# Nanobody mutations at the surface of HopJ

The target was the bacterial type III effector protein HopJ.

Target sequence: MQALKDGKADFEDTMAVISENYSFTPCSFRNGSGDLMVSNAVGQNEGSLKIFSFAHLNRLDKELTLQCFGRFYQDVLDTPDAKNHKNIRSFMISGWDGIKFSSRALQLK

Starting nanobody: QVQLQESGGGLVQPGGSLRLSCAASGDVSRINSVGWYRQSPGKQRELVATIKRDGSTYHVYSVKGRFTISRENAKNAWYLQMNSLKPEDTGVYYCHALLGPDVPSWGQGTQVTVSS

Structure prediction before any mutation:
């Protein structure tokens, strides 16, 4: 957690924190609205699901949530016209207002 | 796409050692990091260790000092050296390649059984 607040964490660091501290139950979720909406079926895009669920439970704001993606967030910033990493790109625009979980994906161990 | 093939699992007595191997094929240049995960009966798949492209490693507390993840760049292969094995280490071990936050590739898994 402290490395995330200092901006020193990478994606794998976030995943390790989540894996050691939470049990995971896949669920679906939506990200964004309109043409930017990403529908994430159960079993799809679990990296984003874990990050958004972790950030939601810990009340992280939009920017700190994006930092949890580590270098993949920077990759998105460096490639504004690319079509990859749709969940990062959509969250940058809509933030938390566009997030809807079907159920709770993470439970504290 | 990237394909992963695990090997090296088996039956071992407590205190014993095994070395798991993960060979990658396909578009291996896209791999950002590799990890080992395990799934014990009745439990969820959990992280064991990761190694990033720059060589830095992370091991979960329960295996730190006993397991070592490593990489052989020339062969596109990664290894998990497992020493001082315990019955609680029993499970199916999966190799995982990270291509993006939502772009994983998984191997089929290899069984490790530590008899008590």
């Amino acid at each position: 957690m402290q490395a995330l607040k200092d901006g020193k964490a990478d994606f794998e660091d976030t995943m390790a924190v989540i894996s050691e501290n939470y049990s995971f139950t896949p669920c679906s979720f939506r990200n964004g609205s309109g043409d930017l909406m990403v529908s994430n079926a159960v079993g799809q895009n679990e990296g984003s699901l874990k990050i958004f669920s972790f950030a939601h439970l810990n009340r992280l704001d939009k920017e700190l949530t994006l930092q949890c993606f580590g270098r993949f967030y920077q990759d998105v910033l460096d490639t504004p016209d690319a079509k990859n990493h749709k969940n990062i790109r959509s969250f940058m625009i809509s933030g938390w207002d566009g997030i809807k979980f079907s159920s709770r994906a993470l439970q504290l161990k | 796409q990237v394909q992963l093939q695990e090997s090296g699992g088996g039956l071992v007595q407590p205190g014993g050692s095994l070395r798991l191997s993960c060979a990658a094929s396909g578009d291996v240049s896209r791999i950002n990091s590799v990890g080992w995960y395990r799934q014990s009966p009745g439990k969820q798949r959990e992280l064991v260790a990761t190694i990033k492209r720059d060589g830095s490693t992370y091991h979960v507390y329960s295996v730190k000092g006993r397991f070592t993840i490593s990489r052989e760049n020339a062969k596109n292969a990664w290894y998990l050296q497992m020493n001082s094995l315990k019955p609680e280490d029993t499970g199916v071990y999966y190799c995982h390649a990270l291509l993006g936050p939502d772009v994983p590739s998984w191997g089929q898994g290899t069984q490790v059984t530590v008899s008590s």

Every structure and every effect on binding described here was computed, not measured in an experiment.

## CDR3 and the target around S48

The first candidate made the mutation D102P in the nanobody's CDR3. The aspartate had rested against target N45 and hydrogen-bonded to the backbone of target G47 and S48, as well as to the S48 side chain. Predicted affinity fell sharply, and no reliable complex emerged. Proline lacks the carboxylate and restricts the backbone, and either change could have undone this polar attachment.

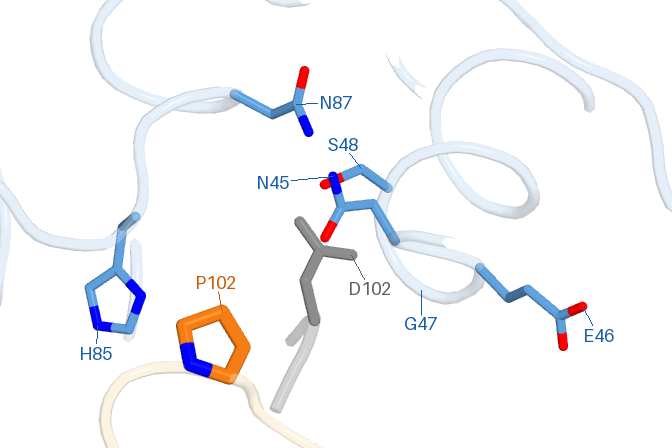
D102P laid onto the earlier pose, with the old side chain gray, the new one orange and target residues, including N45, G47 and S48, blue. Throughout, dashed lines are the polar contacts of just the one model drawn; a bond that most other predictions lack is treated as absent in the text.

D102Y, also made from the starting design, put an aromatic ring in place of the same hydrogen-bonding aspartate. This candidate was predicted to bind far worse and could not be placed with confidence. Since tyrosine spares the backbone proline's restriction, the likeliest common cause was the loss of a compact, charged hydrogen-bond acceptor.

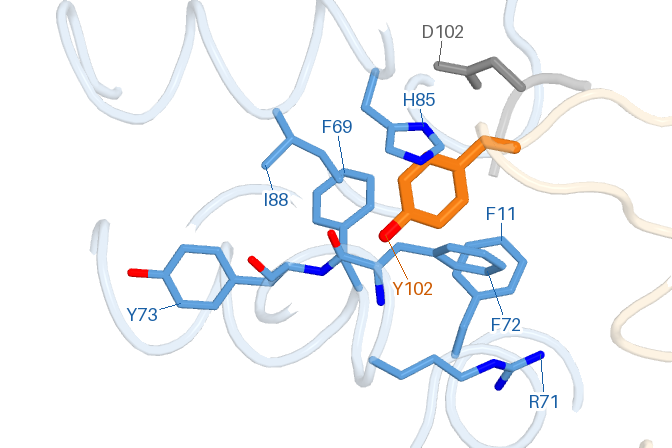
D102Y superimposed on the earlier pose, near target F11, F69, F72 and H85.

## CDR1 and CDR2 along the target's helices

N32Y+S33F changed neighbors in CDR1. N32 had hydrogen-bonded to target R71 and touched target F72, while S33 had hydrogen-bonded to target E12. The modelled interface deteriorated severely, leaving no trustworthy arrangement. The rings may have been too bulky for this largely polar patch, although neither mutation could be blamed alone.

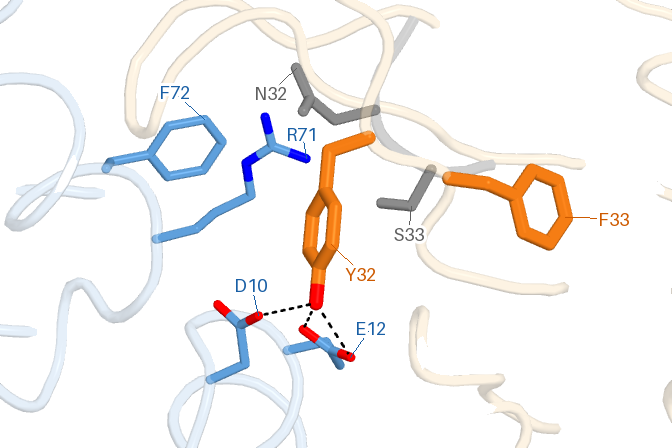
N32Y+S33F with target D10, E12, R71 and F72.

S33D changed only the serine, exchanging the hydroxyl that bonded to target E12 for a carboxylate. Predicted affinity fell. The aspartate still lay against E12, but like charges now met where the hydrogen bond had been, which probably explained the decline. Nearby, nanobody N32 traded target R71 for target D10, and a new salt bridge from nanobody R30 to target D75 did not make up the difference.

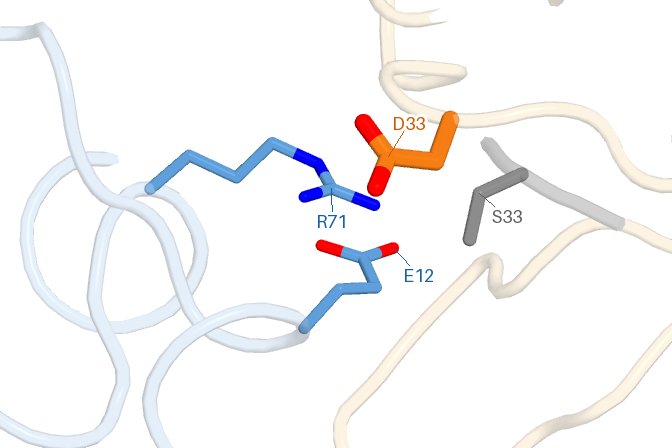
S33D beside target E12 and R71.

In CDR2, Y58W replaced a tyrosine that lay on target A16 and hydrogen-bonded to target E20. The modelled interface improved, and this candidate became the current lead. Tryptophan gave up the hydrogen bond but packed against both residues. Covering the alanine and the glutamate's hydrocarbon stem with a broader ring was apparently worth more than the polar contact.

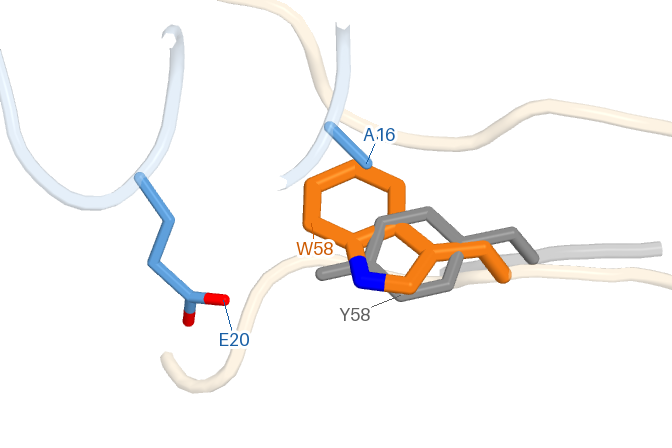
Y58W with target A16 and E20.

On that background, N32R lengthened the side chain that met target R71 and F72 and made it positive. Predicted affinity was essentially unchanged, so the mutation was not kept. The arginine touched both residues and formed a salt bridge with target D75, but also brought its charge close to R71. Attraction and repulsion may have roughly cancelled, and nanobody Y61 also lost its backbone bond to target E20.

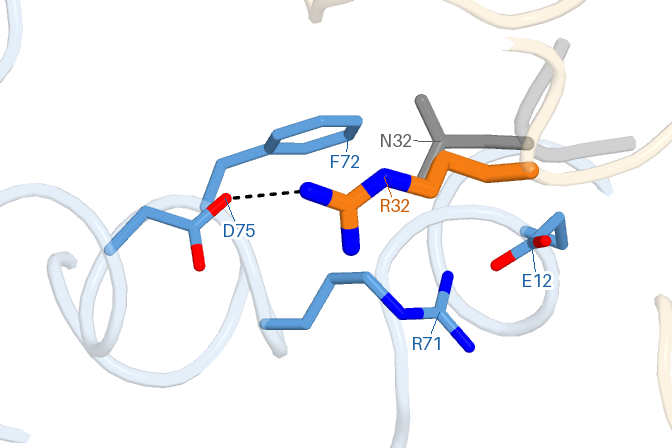
N32R among target E12, R71, F72 and D75.

S33T added a methyl group to the serine bonded to target E12. The candidate was predicted to bind worse than the current lead. Threonine touched E12 without hydrogen-bonding to it, and nanobody N32 lost its bond to target R71 and its contact with target F72. The branch probably kept the hydroxyl from lining up, so retaining the functional group was not enough.

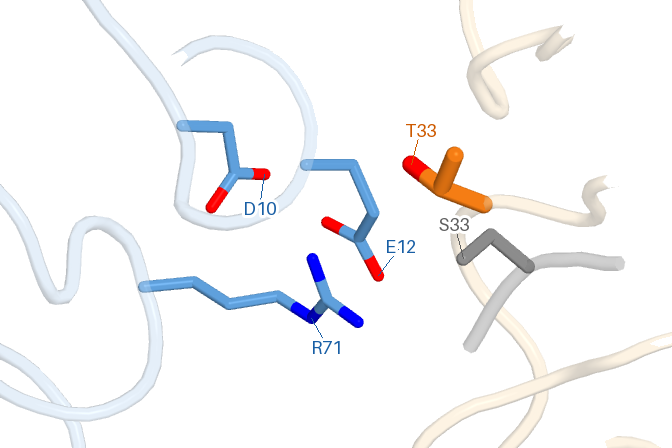
S33T near target D10, E12 and R71.

## CDR3 and the aromatic cluster

P101S altered a proline that sat among target F11, F69, F72 and H85, with its backbone hydrogen-bonded to that of target G47. Predicted affinity dropped steeply, and the model gave no dependable placement. A small polar side chain was presumably a poor partner for those rings, and the loop may also have loosened.

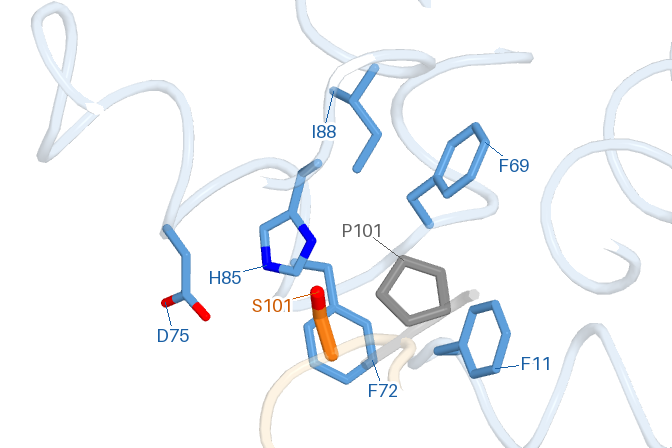
P101S laid onto the earlier pose, with target F11, F69, F72 and H85.

P101V offered the same aromatic cluster a branched hydrocarbon in place of proline. The modelled interface held about level, and the current lead kept its proline. Valine reached the same rings and touched target G47, though without the backbone hydrogen bond. Taken with the serine result, this suggested that nonpolar bulk mattered more here than proline's rigidity.

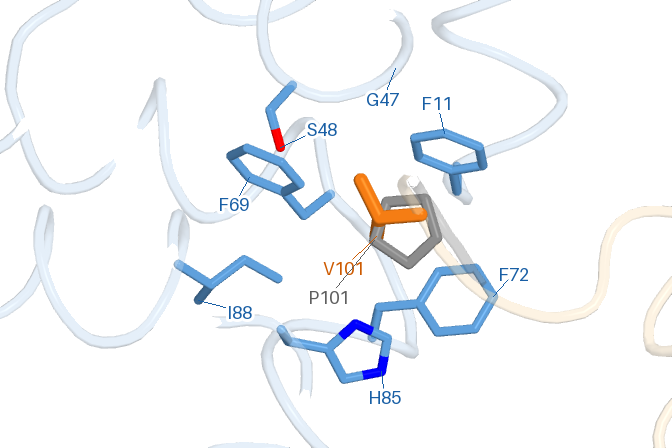
P101V among target F11, G47, F69, F72 and H85.

## The acidic patch around target E12

K52F replaced a CDR2 lysine that ran along target E12 and formed a salt bridge with target D13. The candidate was predicted to bind much worse, with no convincing bound structure. Phenylalanine removed a positive charge from beside a run of acidic residues and probably left them facing a ring that could not satisfy them.

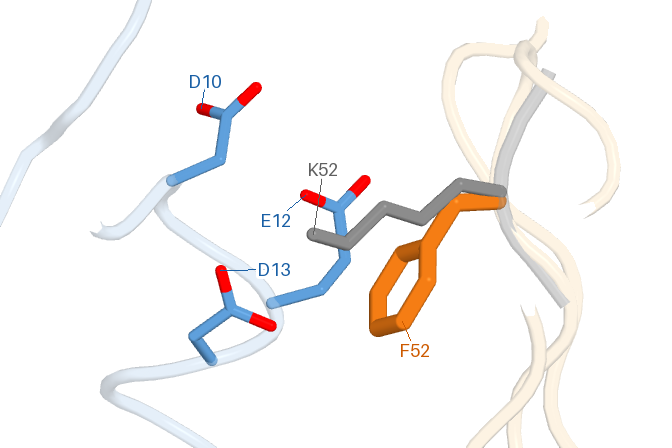
K52F superimposed on the earlier pose, beside target D10, E12 and D13.

S33Q+T50Y enlarged nanobody residues that both touched target E12, the serine also through a hydrogen bond. A large fall in predicted affinity followed, and the binding geometry became uncertain. Crowding around the glutamate was a plausible cause, but the effects of the mutations could not be separated.

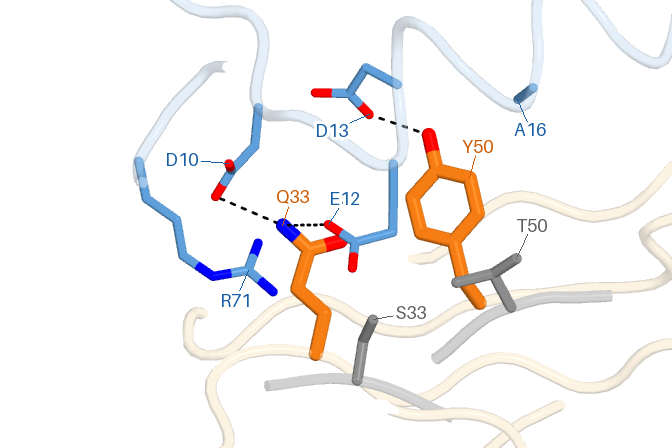
S33Q+T50Y with target D10, E12, D13, A16 and R71.

S33N+T50P put an amide and a proline at those same contacts with target E12. The modelled interface deteriorated badly, again without a reliable complex to inspect. Asparagine may have missed the serine's hydrogen bond, or proline may have distorted the start of CDR2, or both.

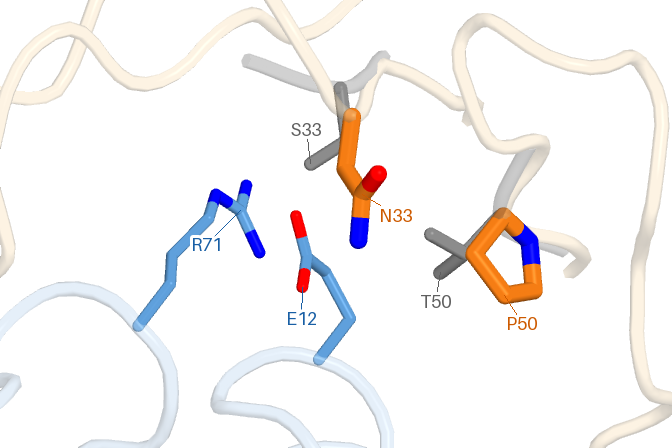
S33N+T50P laid onto the earlier pose, near target E12 and R71.

## Around target F72 and H85

L99E+G100T changed CDR3 residues at the margin of the interface. Both had only grazed target F72, and the glycine had also brushed target H85. Predicted affinity rose, and the pair joined Y58W in the current lead. T100 now packed against H85, while E99 remained scarcely involved.

Contacts also shifted farther away. Nanobody D102 gained a hydrogen bond to target N87, and nanobody K52 moved its salt bridge from target D13 to D10, approaching the like charge of target R71. Nanobody N32 was left holding R71 only through a backbone bond. The added packing and hydrogen bonding may have supplied the gain, but neither mutation was tested alone.

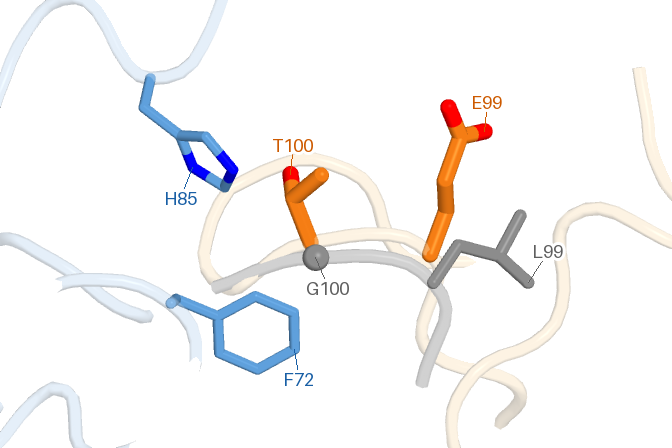
L99E+G100T with target F72 and H85.

N32G+L98G removed the side chains of N32, which touched target F72, and L98, which lay against target F11 and F72. This candidate was predicted to bind far worse, and its position on the target was unresolved. Uncovering the phenylalanines and making both loops more flexible could each have contributed, in unknown shares.

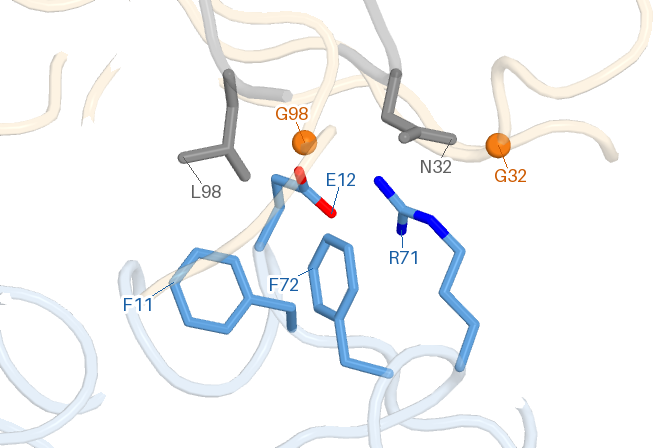
N32G+L98G near target F11, E12, R71 and F72.

## CDR2 over target A16 and E20

W58F reduced the size of the ring covering target A16 and E20. The modelled interface deteriorated. Phenylalanine lost both contacts and only skimmed target D13. Elsewhere, nanobody P101 lost touch with target F69, although nanobody N32 regained its earlier bond to target R71. With neither tryptophan's breadth nor tyrosine's hydroxyl, phenylalanine seemed to have little means of holding this helix.

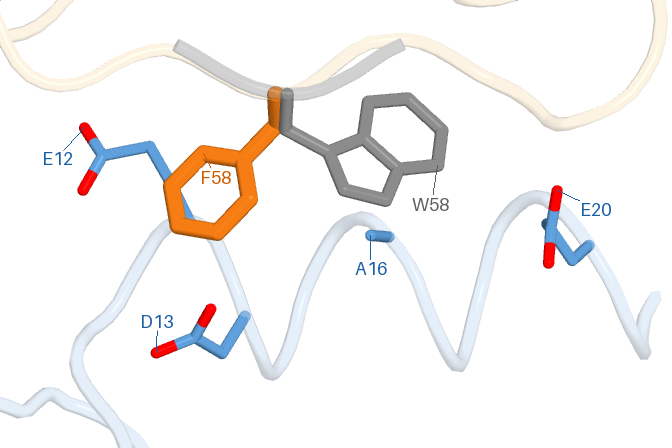
W58F with target E12, D13, A16 and E20.

## Along the CDR3 loop

T100I replaced the threonine resting on target H85 with a larger, wholly nonpolar side chain. Predicted affinity fell a long way, and no credible complex remained. Both residues branch at the same carbon, and glycine had been tolerated in earlier designs, so excess bulk or hydrophobicity was a likelier cause than a strict need for the hydroxyl.

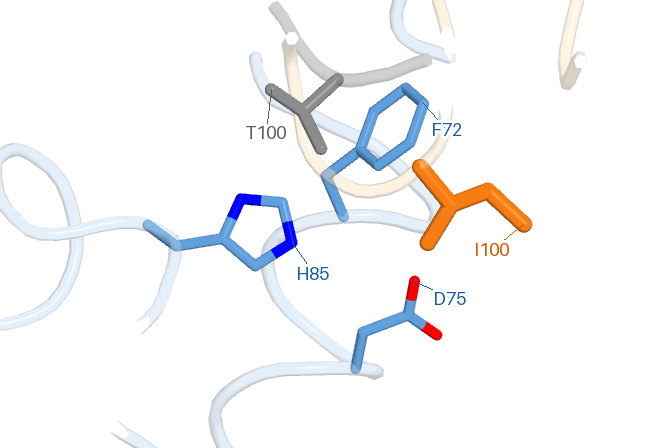
T100I superimposed on the earlier pose, near target F72, D75 and H85.

L98N put an amide of similar shape in place of the leucine against target F11 and F72. The modelled interface deteriorated drastically, to the point that the nanobody had no well-defined placement. Burying a polar group against those rings was probably costly. Losing this leucine might therefore also have contributed to the earlier double-glycine result.

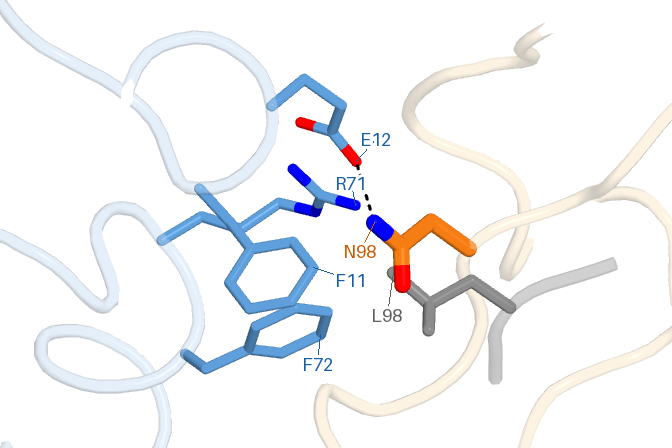
L98N beside target F11, E12, R71 and F72.

P104S changed a CDR3 proline that made no consistent contact with the target. The candidate was predicted to bind better and became the current lead. Serine made no lasting contact either, and nanobody D102 lost its bond to the backbone of target G47. The contacts did not explain the gain, though an indirect effect on loop shape was possible.

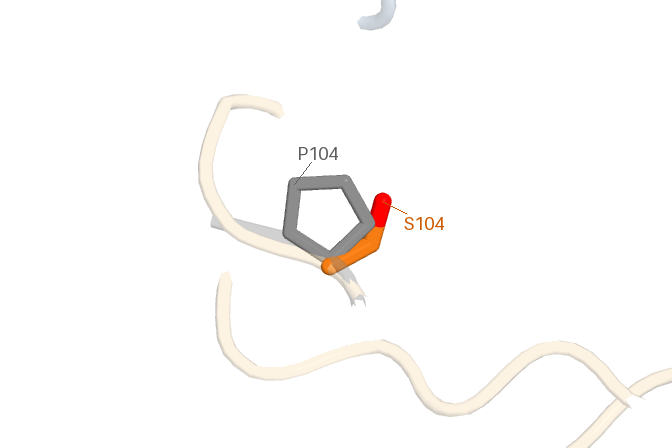
P104S, with no target residue close enough to be drawn.

## The whole interface

The best design carried Y58W+L99E+G100T+P104S. It was predicted to bind far better than the starting nanobody, and its interface was modelled with confidence.

Final nanobody: QVQLQESGGGLVQPGGSLRLSCAASGDVSRINSVGWYRQSPGKQRELVATIKRDGSTWHVYSVKGRFTISRENAKNAWYLQMNSLKPEDTGVYYCHALETPDVSSWGQGTQVTVSS

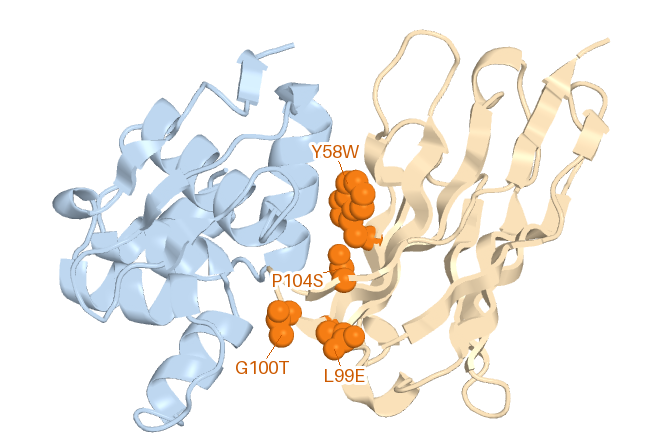
The final complex, with the target pale blue, the nanobody pale orange and the side chains that differ from the start as orange spheres.

The predictions favored a CDR3 that met the target's F11, F69 and F72 cluster with nonpolar side chains: leucine at nanobody position 98 and proline or valine at 101. Beside these, they favored aspartate at 102 for hydrogen bonds to target S48 and N87. Nanobody E99 and T100 helped as a pair, with the threonine against target H85, and S104 helped for reasons that remained unclear.

Along the target's acidic helix, the preferred nanobody residues were serine at 33 to bond with target E12, lysine at 52 to pair with target D10 or D13, and tryptophan at 58 to cover target A16 and E20. Nanobody position 32 accepted asparagine or arginine. Framework residues Q44, L47 and V60 also made contact but were never varied.

The predictions argued against polar side chains at nanobody positions 98 and 101, against giving up the charges at 52 and 102, and against phenylalanine at 58 or isoleucine at 100. At position 33, even an added methyl group lowered predicted affinity, as did a negative charge facing target E12.